Design review of a minibinder against bacterial tRNA-specific adenosine deaminase

Target sequence: MVDSDTDRVFMTQALEEARIAYEEGNIPVGCVIVRDGEIIARAHNLRETTHDPTAHAEISALRIAGKALGSRGLDKVTVYVTLEPCPMCMSAIMLARAGRLVYGAADPKLGAVVSRWNFVNDPGLHHSIRVTSGTMEEECCEILERFFAERRDRGKQRDE

Starting binder: LSPRLRRIRRIAYALAHDEASEITGNFDPNFDPDNVPGQPGLSRFFLRSARIIDRQIERMARQE

Predicted starting complex, target first:
């Protein structure tokens, strides 16, 4: 499937957030939340720098979006995230009743959209969400690859 | 295995190794995500994750 121009614009912004996480020493995952063509929240992984195991990009972005809209539900938002959401984040996205989820890289270990668990098609989770996978997948994978490669190189230099 | 799925697997291994390193308090800078089978010094936490990753990658490959 070819990425839409709009989806690439917003995933590019999620990747900018991932680059900030990268520079901070956090696993480079970024998220933006869009409503009516406008970004209403942007965030990135803060887990290492905050020592908060729940400080995933998606959670922070959802909290910001909820405050921006002043609403218990976030219907009609689209969530853009660079890595497939884990069970915590996928549950949060569905509880927020987001209209659409767009993600870049699949996560075969922790991906809760389809890769490890399929929260979207689970009959006990009653919210219907539209999903687009693989948007700017190469770029979303590249920043993760670069992060771990650089981390290994720094570890080798330190030991030698 | 397709180049796409090899890339996805490599990233998943790196993420799993990072998590295992956090659990054990020991980061091995010689870990090579492109050479996981038979690599020495892999923790039980990583090896459990690797089996899950391999299974999911196999499933994804059957769907391609």
């Amino acid at each position: 499937m070819v990425d839409s121009d709009t989806d690439r614009v917003f995933m590019t912004q999620a990747l900018e957030e991932a680059r900030i996480a990268y520079e901070e020493g956090n696993i480079p995952v970024g998220c933006v939340i869009v409503r009516d063509g406008e970004i209403i929240a942007r965030a990135h992984n803060l887990r290492e720098t905050t020592h908060d195991p729940t400080a995933h990009a998606e959670i922070s972005a959802l909290r910001i979006a909820g405050k921006a809209l002043g609403s218990r539900g976030l219907d009609k938002v689209t969530v853009y995230v660079t890595l497939e959401p884990c069970p915590m984040c996928m549950s949060a996205i569905m509880l927020a009743r987001a209209g659409r989820l767009v993600y870049g890289a699949a996560d075969p270990k922790l991906g809760a959209v389809v890769s490890r668990w399929n929260f979207v098609n689970d009959p006990g989770l009653h919210h219907s969400i539209r999903v687009t996978s693989g948007t700017m997948e190469e770029e979303c994978c590249e920043i993760l690859e670069r992060f771990f490669a650089e981390r290994r190189d720094r570890g080798k230099q330190r030991d030698e | 295995l397709s180049p796409r799925l090899r890339r996805i697997r490599r990233i998943a291994y790196a993420l799993a190794h990072d998590e295992a390193s956090e659990i054990t308090g020991n980061f091995d800078p010689n870990f090579d995500p492109d050479n996981v089978p038979g690599q020495p010094g892999l923790s039980r936490f990583f090896l459990r994750s690797a089996r899950i990753i391999d299974r999911q990658i196999e499933r994804m490959a059957r769907q391609e």

All structures and binding effects described here were computed, and none were measured.

The first candidate, R4E+A14I, ranked far worse than the starting design, which remained the incumbent. In the binder's first helix, R4 had formed a salt bridge with target E137, whereas E4 found no stable partner, plausibly because like charges repel. I14 touched target E145 as well as F148, but neighboring binder L15 lost its packing against target I27 and F148.

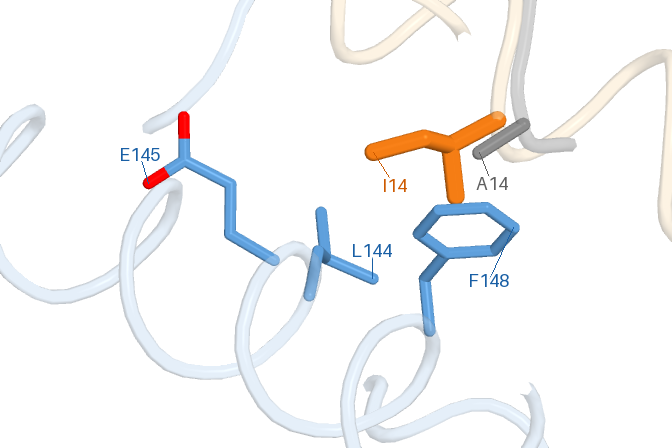
A14I near target L144, E145 and F148, with the old side chain gray, the new one orange and target residues blue. In every panel, a dashed line is a polar contact in that particular model; only those that persist from model to model count as bonds in the text.

I11E+I52W was predicted to impair binding severely, and the complex could not be modelled reliably. Binder I11 had rested against target C141, L144 and E145, an unpromising place to bury a negative charge. In the second helix, tryptophan may have been too bulky where I52 had met target R116.

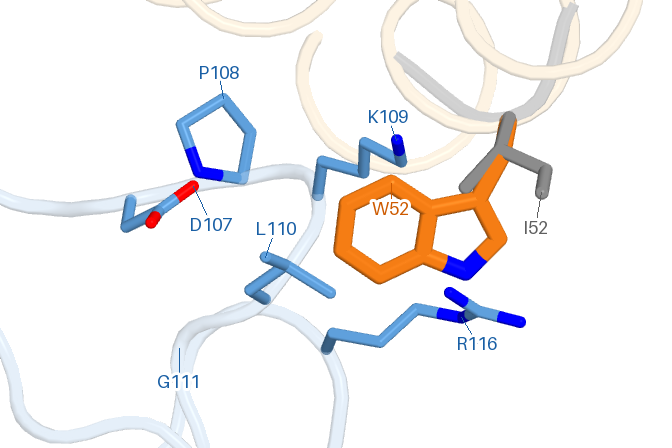
I52W overlaid on the incumbent's pose, near target P108, K109 and R116.

R10F+R59F ranked about level with the incumbent and was not kept. F10 traded a salt bridge with target E145 for packing against E145, F148 and A149, while F59 gave up a hydrogen bond to the target's S115 backbone. In the binder loop, D32 gained salt bridges to target R152 and K156. Gains and losses may have cancelled.

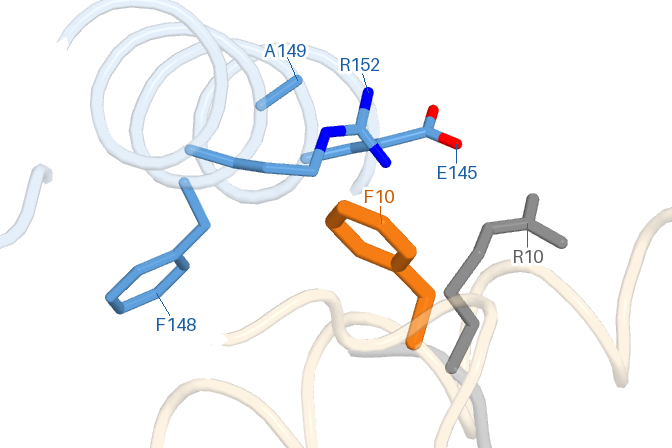
R10F beside target E145, F148, A149 and R152.

With R4K+R7K+I11P, the expected result was a much weaker binder, and its placement was uncertain. The lysines preserved charge but had less reach than the arginines that had paired with target E137 and E145. Proline probably distorted the first helix just where I11 had met target C141 and L144.

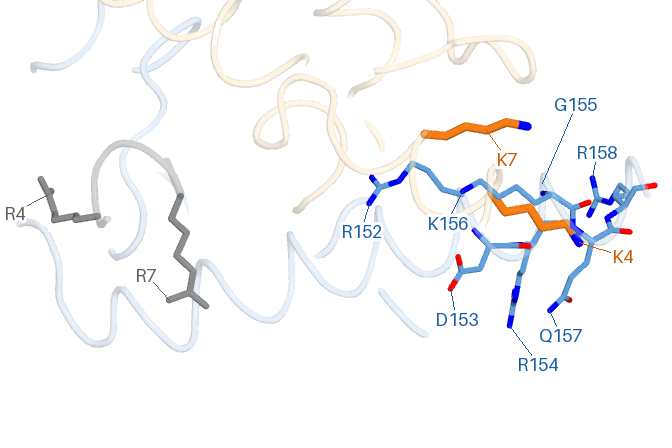
R7K and R4K overlaid on the incumbent's pose, with target residues R152 through R158 drawn.

I11F+L15Y left predicted binding essentially unchanged and was set aside. F11 retained the isoleucine's partners and also reached target L83, A105 and A106, while Y15 preserved contact with target I27 and F148. There appeared to be room for aromatic rings, though binder R7 and E22 exchanged their salt bridges for other contacts.

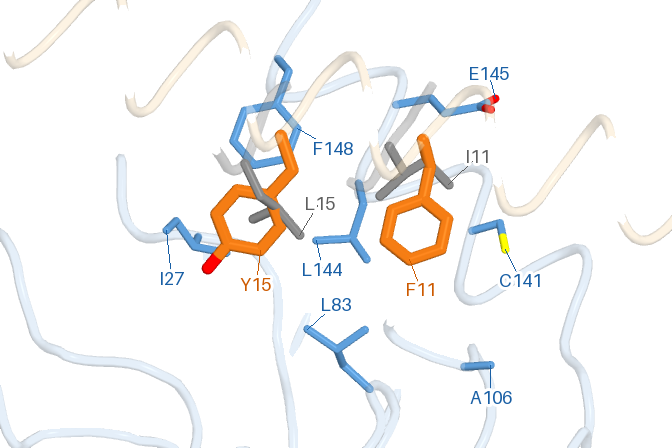
I11F and L15Y among target I27, L83, C141, L144 and F148.

R4K+E19P ranked far worse, with no dependable binding arrangement. Proline removed the charge that had paired binder E19 with target K109 and probably strained the helix. Lysine may also have served target E137 less well than arginine, but the two effects could not be separated.

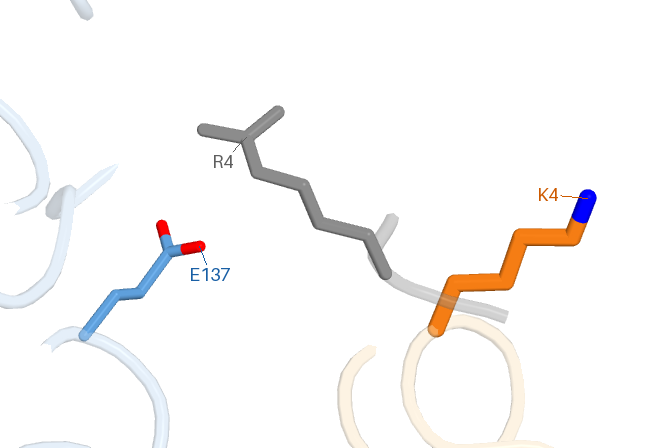
R4K overlaid on the incumbent's pose, near target E137.

A large loss of binding was predicted for R4E+E22T, whose position on the target was unresolved. Binder E22 had lain close to the like-charged target E48, but it had also paired with target R47. Threonine could not supply that salt bridge, and E4 could not supply the one to target E137.

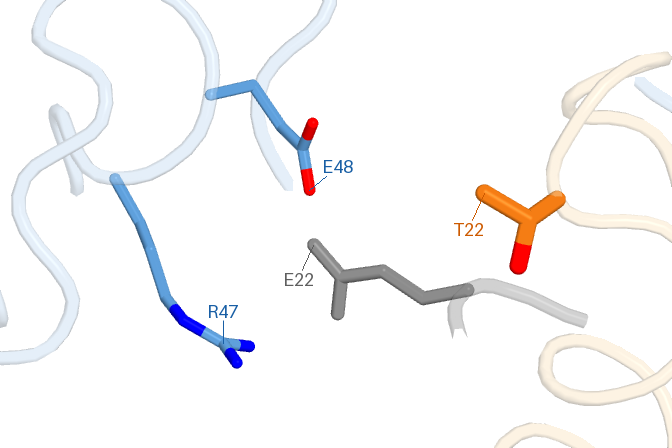
E22T overlaid on the incumbent's pose, near target R47 and E48.

A14I+L15R+F31L was expected to be a far weaker binder. R15 formed a salt bridge with target D107 and still touched F148, but lacked the leucine's contact with target I27. Placing a charge in this nonpolar patch may have cost more than the bridge returned. I14 added contact with target R152, and loop residue 31 only grazed it in either form. Binder S49 also lost its hydrogen bond to target K109.

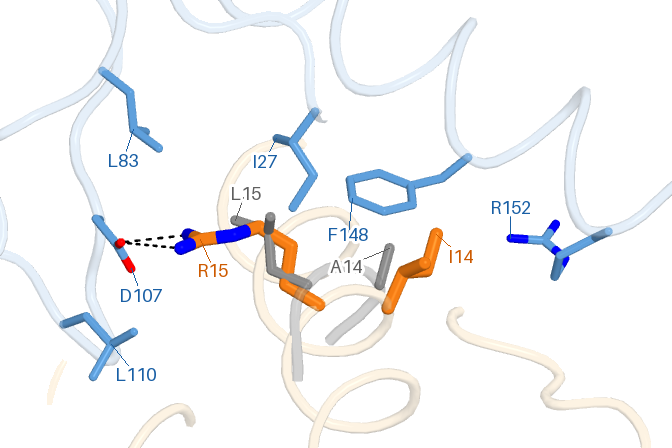
L15R and A14I near target I27, D107, F148 and R152.

R4E+F31R+I52T ranked far below the incumbent and yielded no trustworthy model of the complex. Besides reversing the charge facing target E137, it put a positive residue near target R152 and shortened the side chain that had leaned on target R116. Any of these could have contributed.

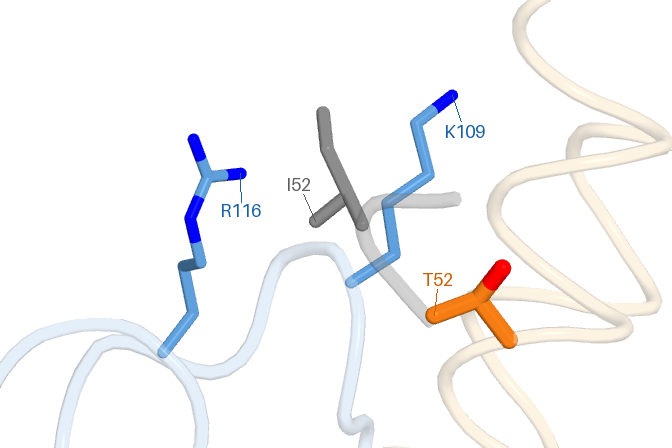
I52T overlaid on the incumbent's pose, near target K109 and R116.

R4K+A12L+P29G was predicted to impair binding sharply, leaving the binder's location in doubt. Leucine may have crowded target P108, which A12 had touched, and glycine probably loosened the binder loop where P29 had met target G155 and K156. Every candidate lacking R4 had fared badly, suggesting a need for arginine opposite target E137, although R4 was never changed alone.

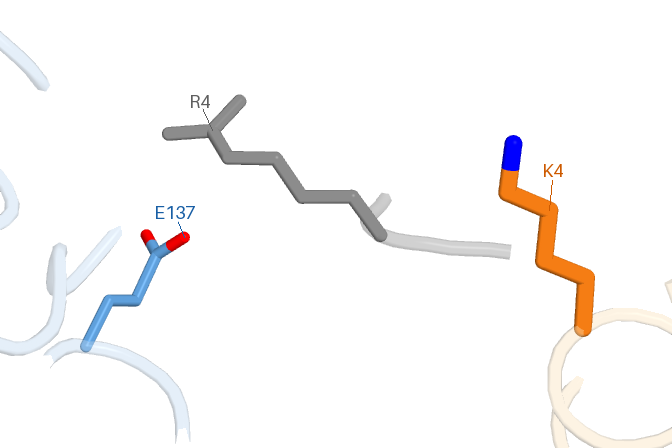
R4K overlaid on the incumbent's pose, with target E137 drawn.

L15M+D18Y ranked better and became the incumbent. Binder D18 had paired with target R151 but sat close to the negative E48. Y18 removed that likely repulsion, packed against target I27, E48, F148 and R151, and hydrogen-bonded to E48. M15 kept contact with target F148 and exchanged I27 for L83. Together they seemed to cover this partly nonpolar surface more fully.

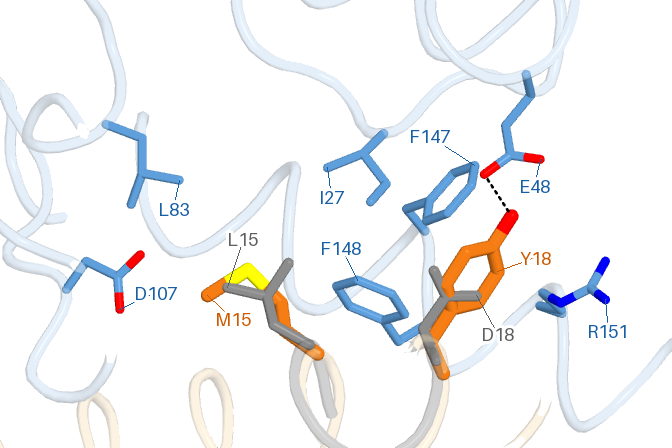
D18Y and L15M among target I27, E48, L83, F148 and R151.

For Y18F+Q56H+R59K, predicted binding was about the same, so the incumbent stood. F18 kept the tyrosine's packing without the hydrogen bond to target E48, suggesting that the ring mattered more than the hydroxyl. H56 touched target P108 and R116 as glutamine had, while K59 lost the backbone hydrogen bond and only brushed target V114 and S115.

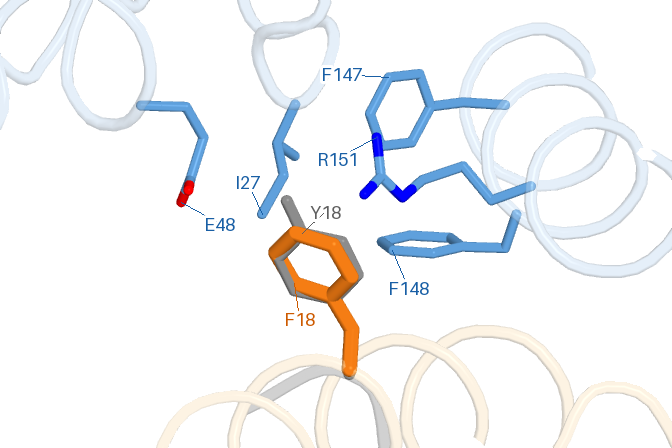
Y18F near target I27, E48, F148 and R151.

A14E+F45Y+Q56S was predicted to improve binding and was carried forward. E14 stayed against target F148 and added a salt bridge to R152. S56 gave up contact with target R116 but hydrogen-bonded to the backbone of P108 and S115. Its small size may have let the second helix settle closer, since binder I52 now touched target K109 and binder I53 touched P108. Residue 45 made no lasting contact before or after, and no single change could be credited.

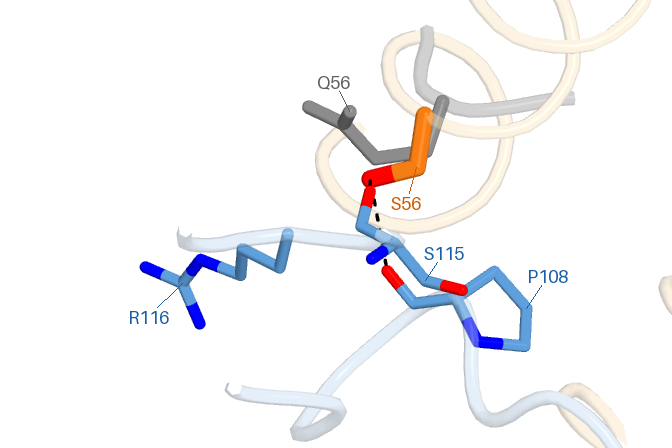
Q56S beside target P108, S115 and R116.

R10A+N30Y was expected to be a stronger binder and took over as incumbent. In the loop, N30 had scarcely reached target K156, whereas Y30 packed against it, as aromatic rings often do along lysine's hydrocarbon chain. R10 had by then lost its steady target contact and A10 made none, so the contacts did not explain any contribution from that change.

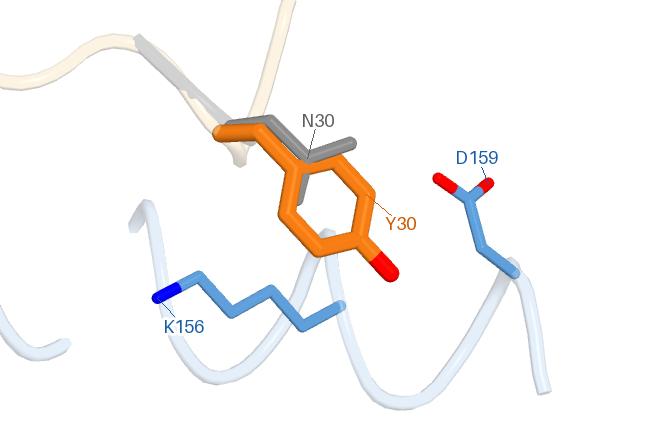
N30Y near target K156 and D159.

Y30I+R59P ranked much worse, and no reliable complex emerged. Isoleucine removed the ring lying against target K156. Proline ended the hydrogen bonds from binder R59 to the backbone of target V114 and S115. Because phenylalanine and lysine had been tolerated at 59, disruption of the second helix was a likelier cause than those lost bonds.

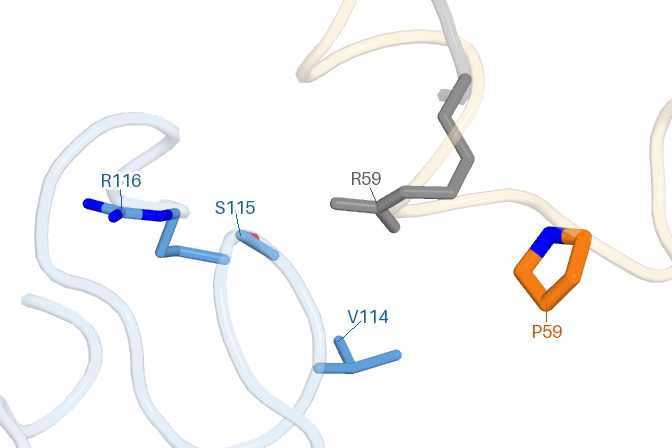
R59P overlaid on the incumbent's pose, near target V114, S115 and R116.

I57L+M60S was predicted to impair binding greatly, with the binder's placement again uncertain. Binder I57 had packed against target P108, while M60 had only skimmed target A106, P108 and S115. These modest contacts did not readily explain so large a loss, though altered packing within the binder was possible.

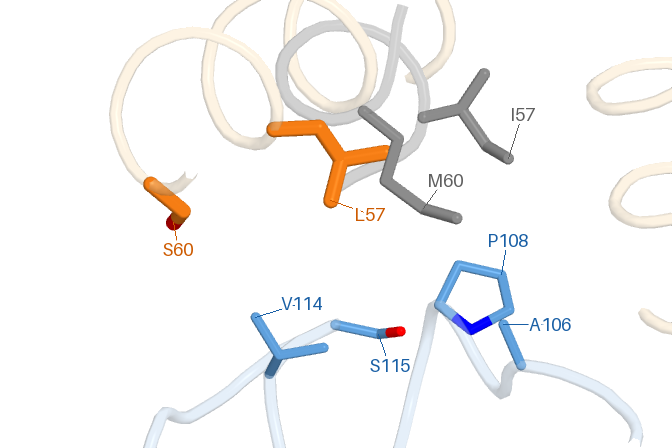
M60S and I57L overlaid on the incumbent's pose, near target A106, P108, V114 and S115.

The best design overall carried R10A+A14E+L15M+D18Y+N30Y+F45Y+Q56S. It ranked far better than the start, and its interface was predicted with confidence.

Final binder: LSPRLRRIRAIAYEMAHYEASEITGNFDPYFDPDNVPGQPGLSRYFLRSARIIDRSIERMARQE

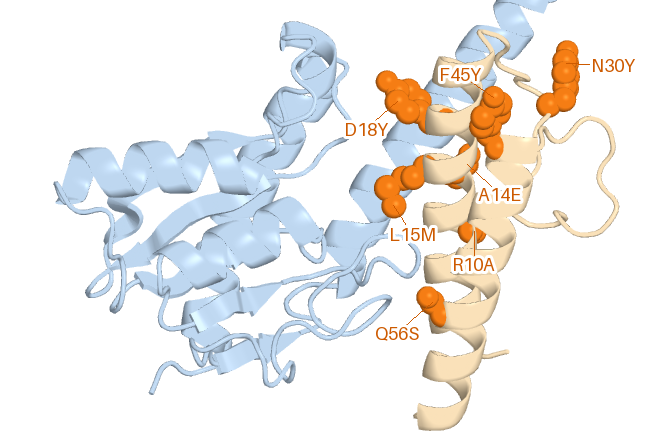
The whole final complex, with the target pale blue, the binder pale orange and side chains that differ from the start as orange spheres.

Against this target, the predictions favored a first helix with charged ends and a nonpolar middle. Binder R4 and R7 met the target's acidic E137, E138 and E145, while binder E14, E19 and E22 paired with target R152, K109 and R47. Between the ends, the preferred residues were isoleucine or phenylalanine at 11 against target C141 and L144, methionine at 15 against target L83 and F148, and an aromatic ring at 18 among target I27, E48, F148 and R151.

In the binder loop, the favored set was F27, P29 and Y30 along the target stretch from R151 to K156. Target P108 was surrounded by binder I8, A12, I53 and I57, with a small polar residue at 56 bonding to the target backbone, and binder S49 and I52 held target K109. Positions 10 and 59 were more forgiving. The predictions argued against replacing R4, putting charge at 11 or 15, introducing proline into either helix, or disturbing I52 and the I57 and M60 pair. Since every candidate combined changes, these preferences remained inferences about individual positions.